# Shaping a minibinder for NadR

The target is the transcription repressor NadR from Bacillota.

Target sequence: MPDNNKRRLEIQNILLTAQTPVTASALAQKFKVSRQTIVGDIALLRAAGEAIVPSPRGYKYFQDGQQVIKLVCRHFPDQAADEMMRIVNNGGIVKDVEVEHPLYGIIRGELNISTASDIRSFVKKMKQDDSHLLSELTNGIHTHTVMTTNQEQMTKIRQDLAAGGYLYQ

Starting binder: DEFLRNMRRAHGIIRRALRSGDISPFRYRNIREALEEMLREYREVVENGEEFDEDSIAFFGELEELRQELERIEERAAQ

Co-folded model of the target and the binder:
Amino acid sequence: MPDNNKRRLEIQNILLTAQTPVTASALAQKFKVSRQTIVGDIALLRAAGEAIVPSPRGYKYFQDGQQVIKLVCRHFPDQAADEMMRIVNNGGIVKDVEVEHPLYGIIRGELNISTASDIRSFVKKMKQDDSHLLSELTNGIHTHTVMTTNQEQMTKIRQDLAAGGYLYQ
Amino acid sequence: DEFLRNMRRAHGIIRRALRSGDISPFRYRNIREALEEMLREYREVVENGEEFDEDSIAFFGELEELRQELERIEERAAQ
């Protein structure tokens, strides 16, 4: 049976990339769990702030002009602040960080960084706790879910990250 | 028993969000709808004959109280 956190991350990825809404029954069949388990997973994601909404044909992310994408990035440990700054300075929100660990599978950390102040607080807390970035577990390769209010902002974010050498292909 | 564990986690997250007091109207609605969905699933499971211990029954009562609290918050914001 898939791990609980891993299943929820995969559900999020499915809904973020799906062209059409996805039913609880379809997810239950895919992950071989009960429909109730999927409803609980969706409730947990929604409670955590994910913009997942029901529709007549299943669950989907809310779409009112906002752009939500996953960006695969790479940076060395001391470049995390610059990478995030290139996202927030262009109007983006860094929702999370996700890494694929060779032994433990997918590990996700919630960030919700939307301002330079948020970035400074993140860096300060990391130094105070002598903590390490999740991306250090994967040679700097990680995925961010990035949200913007329009396509122009997303285009600028991709361009800025590429100019800084942070986008991984 | 992932169903109940997920619901307890969601409840904790929602309570923390409400204590912050800085929640958009969209997030209030999204949270309320998630609570309604969880309560609907609970009622369906009970109607199909599954029994829950006293602690779980009390927890679902707490979820209903929270749903009502969110409804009252939305009504005040609509003034």
């Amino acid at each position: 049976m898939p791990d609980n956190n891993k299943r929820r991350l995969e559900i999020q990825n499915i809904l973020l990339t799906a062209q059409t809404p996805v039913t609880a029954s379809a997810l239950a069949q895919k992950f071989k769990v009960s429909r109730q388990t999927i409803v609980g997973d969706i409730a947990l994601l929604r409670a955590a702030g994910e913009a997942i909404v029901p529709s007549p044909r299943g669950y989907k992310y809310f779409q009112d002009g906002q752009q939500v994408i996953k960006l695969v990035c790479r940076h060395f440990p001391d470049q995390a602040a610059d990478e995030m700054m290139r996202i927030v300075n262009n109007g983006g929100i860094v929702k999370d960080v996700e890494v694929e660990h060779p032994l433990y599978g997918i590990i996700r950390g919630e960030l919700n960084i939307s301002t330079a102040s948020d970035i400074r607080s993140f860096v300060k807390k990391m130094k105070q706790d002598d903590s390490h970035l999740l991306s250090e577990l994967t040679n700097g390769i990680h995925t961010h879910t990035v949200m913007t209010t329009n396509q122009e902002q997303m285009t600028k974010i991709r361009q800025d990250l590429a100019a800084g050498g942070y986008l991984y292909q | 028993d992932e169903f109940l564990r997920n619901m307890r986690r969601a409840h904790g997250i929602i309570r923390r969000a409400l204590r912050s007091g800085d929640i958009s109207p969209f997030r209030y609605r999204n949270i309320r709808e998630a609570l309604e969905e969880m309560l609907r699933e609970y009622r369906e499971v009970v109607e199909n004959g599954e029994e829950f211990d006293e602690d779980s029954i009390a927890f679902f009562g707490e979820l209903e109280e929270l749903r009502q609290e969110l409804e009252r918050i939305e009504e005040r914001a609509a003034q």

All structures and outcomes here come from computation, with nothing measured by experiment.

## L to I at position 4, I to L at 13, L to Y at 63

Q: What do these substitutions in binder helices 1 and 3 do?

A: They are predicted to impair binding, so the starting design stays. Neither version can be placed reliably on NadR, leaving no contacts to explain why.

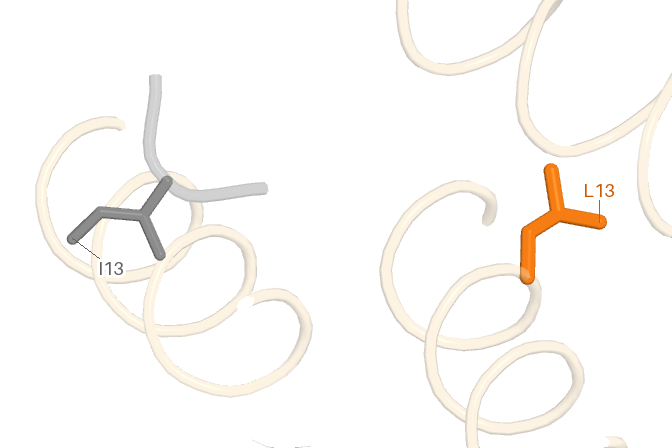
I to L at position 13, with the old side chain gray, the new orange, and no target residue (blue in close-ups) near enough to draw. The close-ups each come from a single predicted structure, whose polar contacts are dashed; a bond that most other predictions lack is treated as absent in the text.

## E to S at position 33

Q: What if a helix 2 glutamate becomes small and neutral?

A: Binding is predicted to improve, and the substitution is kept. The binder now has a credible placement, with S33 hydrogen-bonding to target R46. Serine may fit where glutamate is too long.

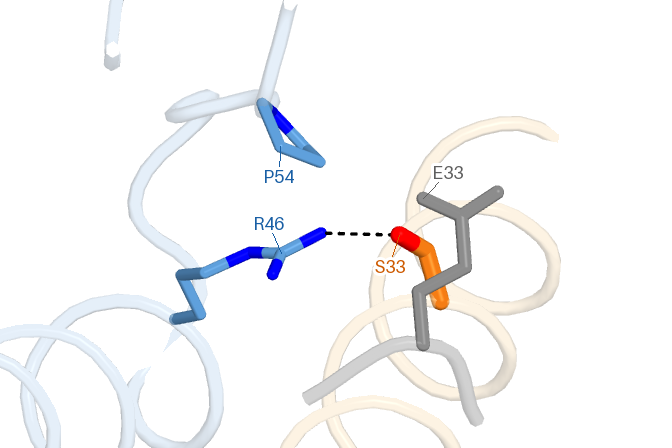
E to S at position 33, beside target R46 and P54.

## N to L at position 6, E to A at 41, N to E at 48

Q: How do two nonpolar replacements and a new glutamate fare?

A: They are predicted to boost binding greatly, and all carry forward. On helix 1, N6 touched target G40 and L44, whereas L6 rests against T37, G40 and D41. On helix 2, A41 gives up a salt bridge to target R35 but stays against V39, and E48 grazes target Q36.

Binder E2 also leaves the like-charged target D41 and meets T37. Better packing and less repulsion may both help, though no single substitution can be credited.

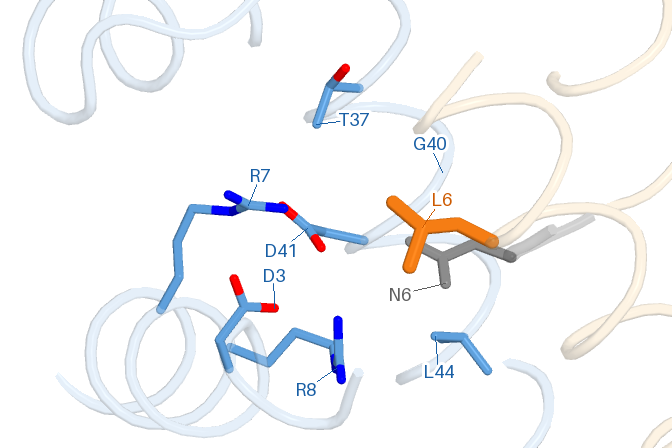
N to L at position 6, among target T37, G40, D41 and L44.

## L to I at position 6, N to H at 30, E to Q at 44

Q: What follows from a leucine isomer and two polar swaps on helix 2?

A: The set is predicted to impair binding severely and is dropped. N30 hydrogen-bonded to target R46 and the backbone of E50 and I52, while binder E44 paired with target R35. The variant has no reliable placement, perhaps because histidine misfits that network, glutamine lacks the charge, or isoleucine packs differently.

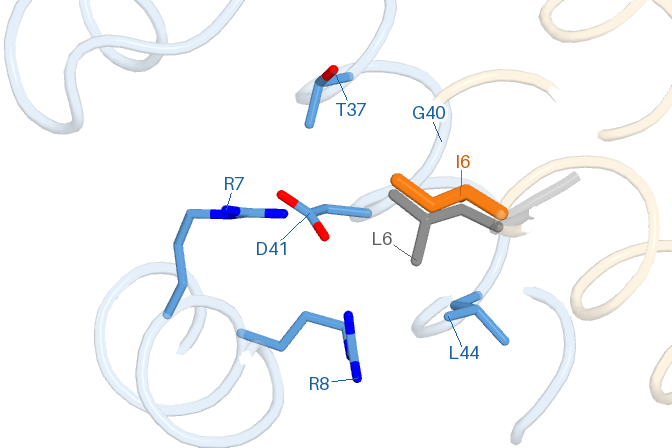
L to I at position 6, near target T37, G40 and D41.

## R to S at position 5, I to L at 13, I to F at 31

Q: What comes of replacing an arginine and two isoleucines?

A: This is predicted to improve binding and becomes the best design so far. I13 touched only target A47, but L13 also reaches L44 and A48. Binder F31 newly meets target A47, while position 5 stays off the interface. Fuller coverage of this nonpolar patch is the likely benefit.

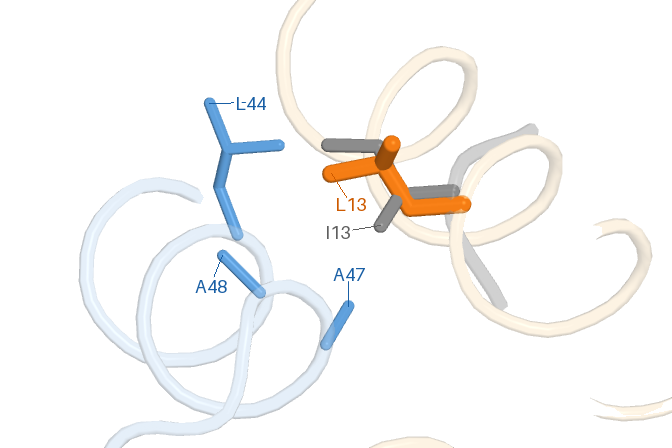
I to L at position 13, with target L44, A47 and A48.

## A to L at position 10, R to Y at 27, S to E at 33

Q: How does glutamate do back at 33, alongside a new leucine and tyrosine?

A: The combination is predicted to diminish binding sharply and is discarded. L10 still meets target A43 and L44, and E33 gains a salt bridge to target R46. However, Y27 loses arginine's hydrogen bond to the target A47 backbone, and the binder shifts, taking L13 off target L44 and A47. Crowding at 10 or 33 may be responsible.

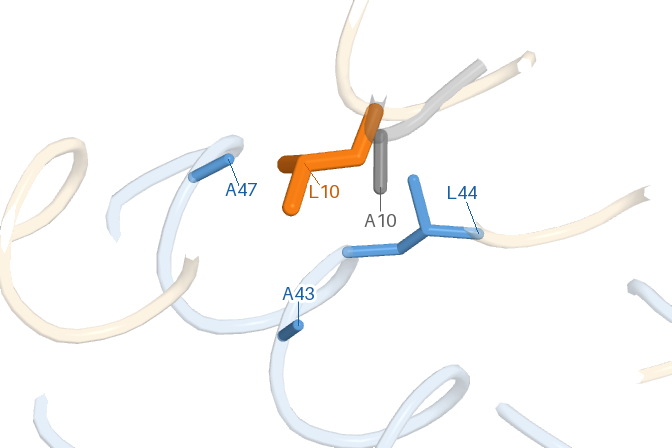
A to L at position 10, beside target A43, L44 and A47.

## R to Q at position 9

Q: Does this charge on helix 1 matter?

A: Predicted binding hardly changes, so R9 stays. Glutamine removes a positive charge near target R8 and still lies against L44, suggesting that the repulsion costs little.

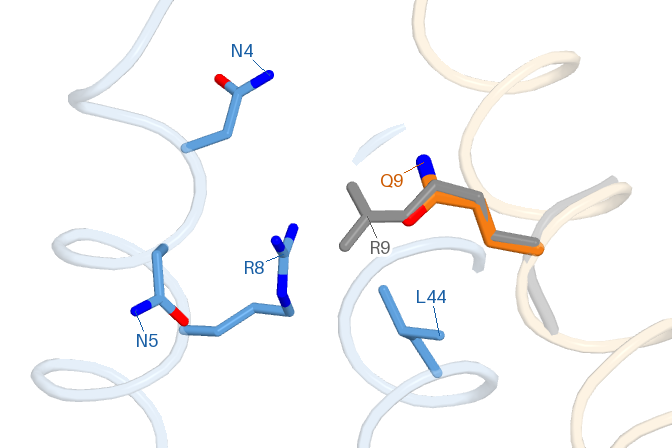
R to Q at position 9, near target R8 and L44.

## L to F at position 6, R to F at 27, E to Y at 37

Q: What do three aromatic rings bring?

A: They are predicted to impair binding greatly, and none is kept. The model finds no dependable placement. Previously, E37 on helix 2 formed a salt bridge with target R46 and a hydrogen bond with Y59. Losing that charge, removing the R27 side chain or crowding position 6 could each contribute.

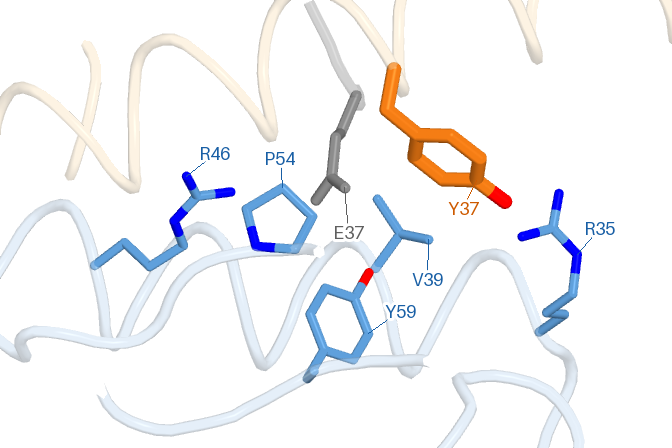
E to Y at position 37, with target R46, P54 and Y59.

## I to G at position 14, E to L at 37, E to D at 44

Q: What if glycine enters helix 1 and two helix 2 glutamates change?

A: Binding is predicted to diminish steeply, so the set is dropped. Placement becomes uncertain. Glycine has no side chain to replace I14 against target A47, leucine cannot pair with target R46, and aspartate may fall short of target R35.

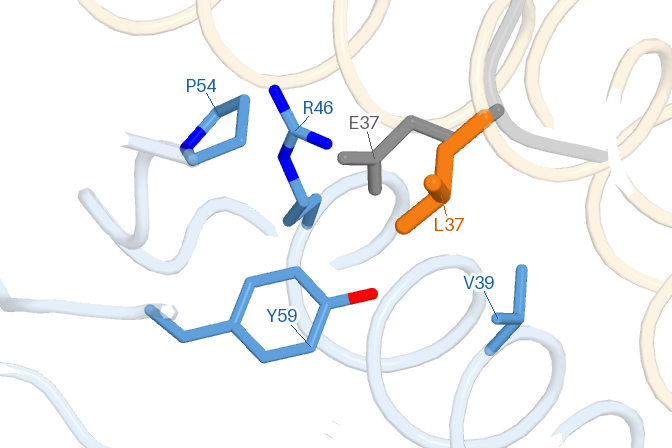
E to L at position 37, near target V39, R46, P54 and Y59.

## L to M at position 6, I to T at 14, N to S at 30

Q: How do a flexible methionine and two small hydroxyl residues perform?

A: They are predicted to impair binding heavily and are rejected. No trustworthy arrangement emerges. Serine may be too short for N30's hydrogen bonds, and threonine may suit target A47 less well than isoleucine.

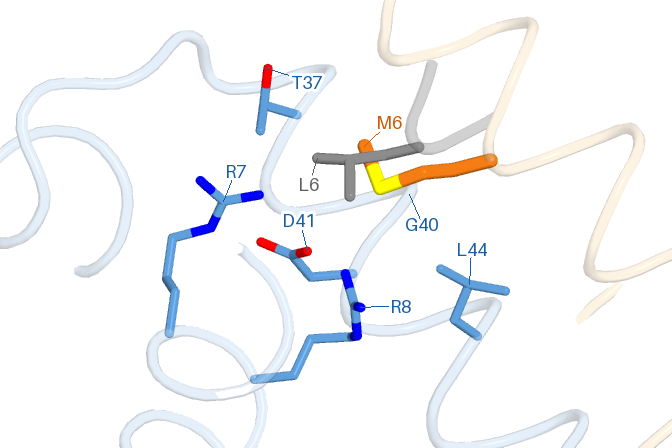
L to M at position 6, beside target T37, G40 and D41.

## L to V at position 4, M to A at 7

Q: What happens when two helix 1 side chains shrink?

A: The pair is predicted to boost binding and joins the best design so far. M7 only brushed target Q36, V39 and G40, and A7 makes no lasting contact. Neither residue at position 4 engages the target, so the contacts do not explain the gain.

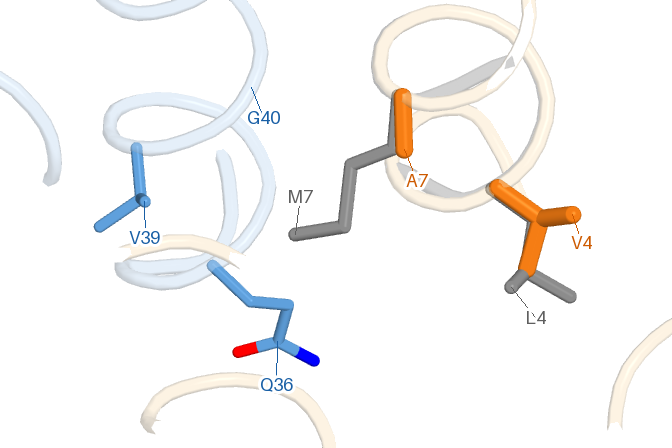
M to A at position 7 and L to V at 4, with target Q36, V39 and G40.

## R to Q at position 9, V to I at 45, Q to R at 68

Q: Does glutamine at 9 behave differently in new company?

A: Predicted binding is about level, and the set is not adopted. R9 now has a salt bridge to target D3, which Q9 loses. I45 touches target Q36 as valine did, binder E44 gains a hydrogen bond to that residue, and position 68 remains uninvolved.

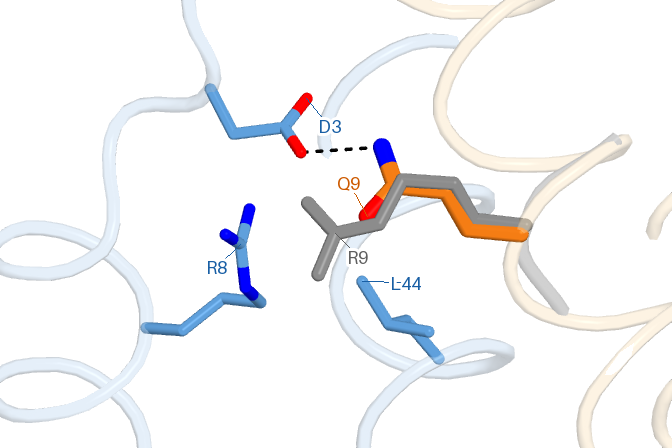
R to Q at position 9, with target D3, R8 and L44.

## F to I at position 3, I to T at 14, F to Y at 26

Q: What results from removing one ring and adding two hydroxyls?

A: These substitutions are predicted to diminish binding greatly and are discarded. F3 lay against target Q36, I14 against target A47, and F26 against target A51, V53 and F62. The variant cannot be placed with confidence, possibly because these contacts need their original shape and nonpolar character.

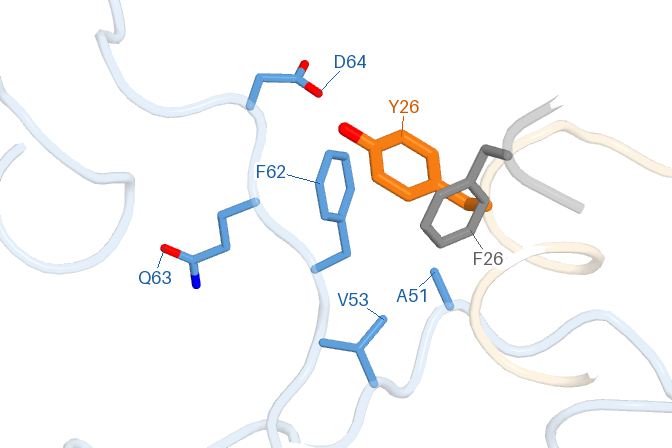
F to Y at position 26, near target A51, V53 and F62.

## V to L at position 46, E to R at 47, R to K at 67

Q: What about a charge reversal and two conservative swaps?

A: Binding is predicted to stay much the same, and nothing carries forward. These positions on helices 2 and 3 make no persistent target contact before or after.

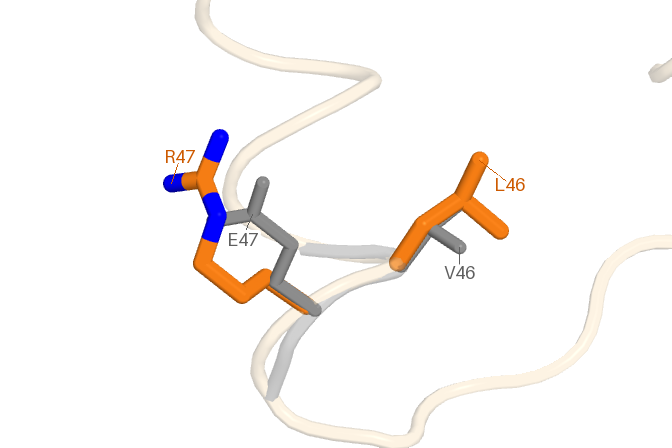
V to L at position 46 and E to R at 47, with no target residue close enough to draw.

## S to R at position 20, E to T at 51

Q: How does making helix 1 and a loop more positive play out?

A: It is predicted to impair binding severely, so both substitutions are dropped. The placement becomes unreliable, although neither original residue steadily touched NadR. The contacts offer no explanation.

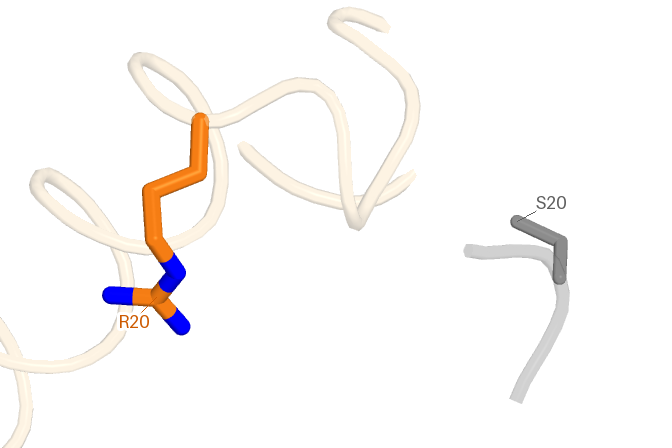
S to R at position 20, with no target residue in drawing range.

## R to Q at position 9, Y to L at 28, E to S at 62

Q: What does one substitution in each helix do?

A: Predicted binding is essentially unchanged, and the best design so far stands. Q9 loses target D3 but retains L44, while binder positions 28 and 62 stay outside the interface.

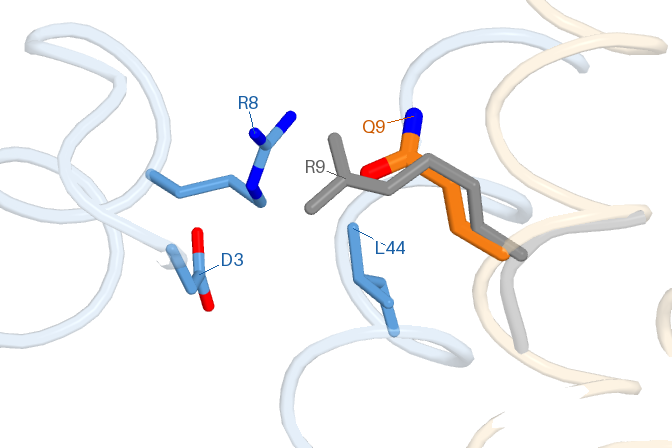
R to Q at position 9, beside target D3, R8 and L44.

## What NadR wants from a binder

The overall best design combines the substitutions of rounds 2, 3, 5 and 11 and is predicted to bind far better than the start.

Final binder: DEFVSLARRAHGLIRRALRSGDISPFRYRNFRSALEEMLRAYREVVEEGEEFDEDSIAFFGELEELRQELERIEERAAQ

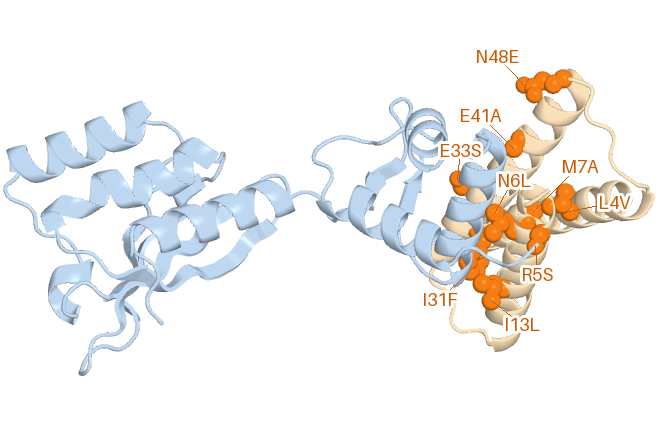
The final complex, with the target pale blue, the binder pale orange and side chains that differ from the start as orange spheres.

The predictions favor nonpolar side chains along the target helix running from R35 to A48: leucine at binder positions 6 and 13, with F3, I14 and F31 alongside. Binder F26 extends this packing to target A51, V53 and F62. Around target R46, they favor a polar network of binder N30, a small S33 and an acidic E37, while binder E44 pairs with target R35. Alanine appears to suit positions 7, 10 and 41, and position 9 accepts arginine or glutamine.

The predictions disfavor glutamate at 33, along with combinations that enlarge A10, put glycine or threonine at 14, or replace L6, F26, R27, N30, E37 or E44. Most substitutions came in groups, so these individual preferences remain inferences, and even positions away from the interface are not always safe to change.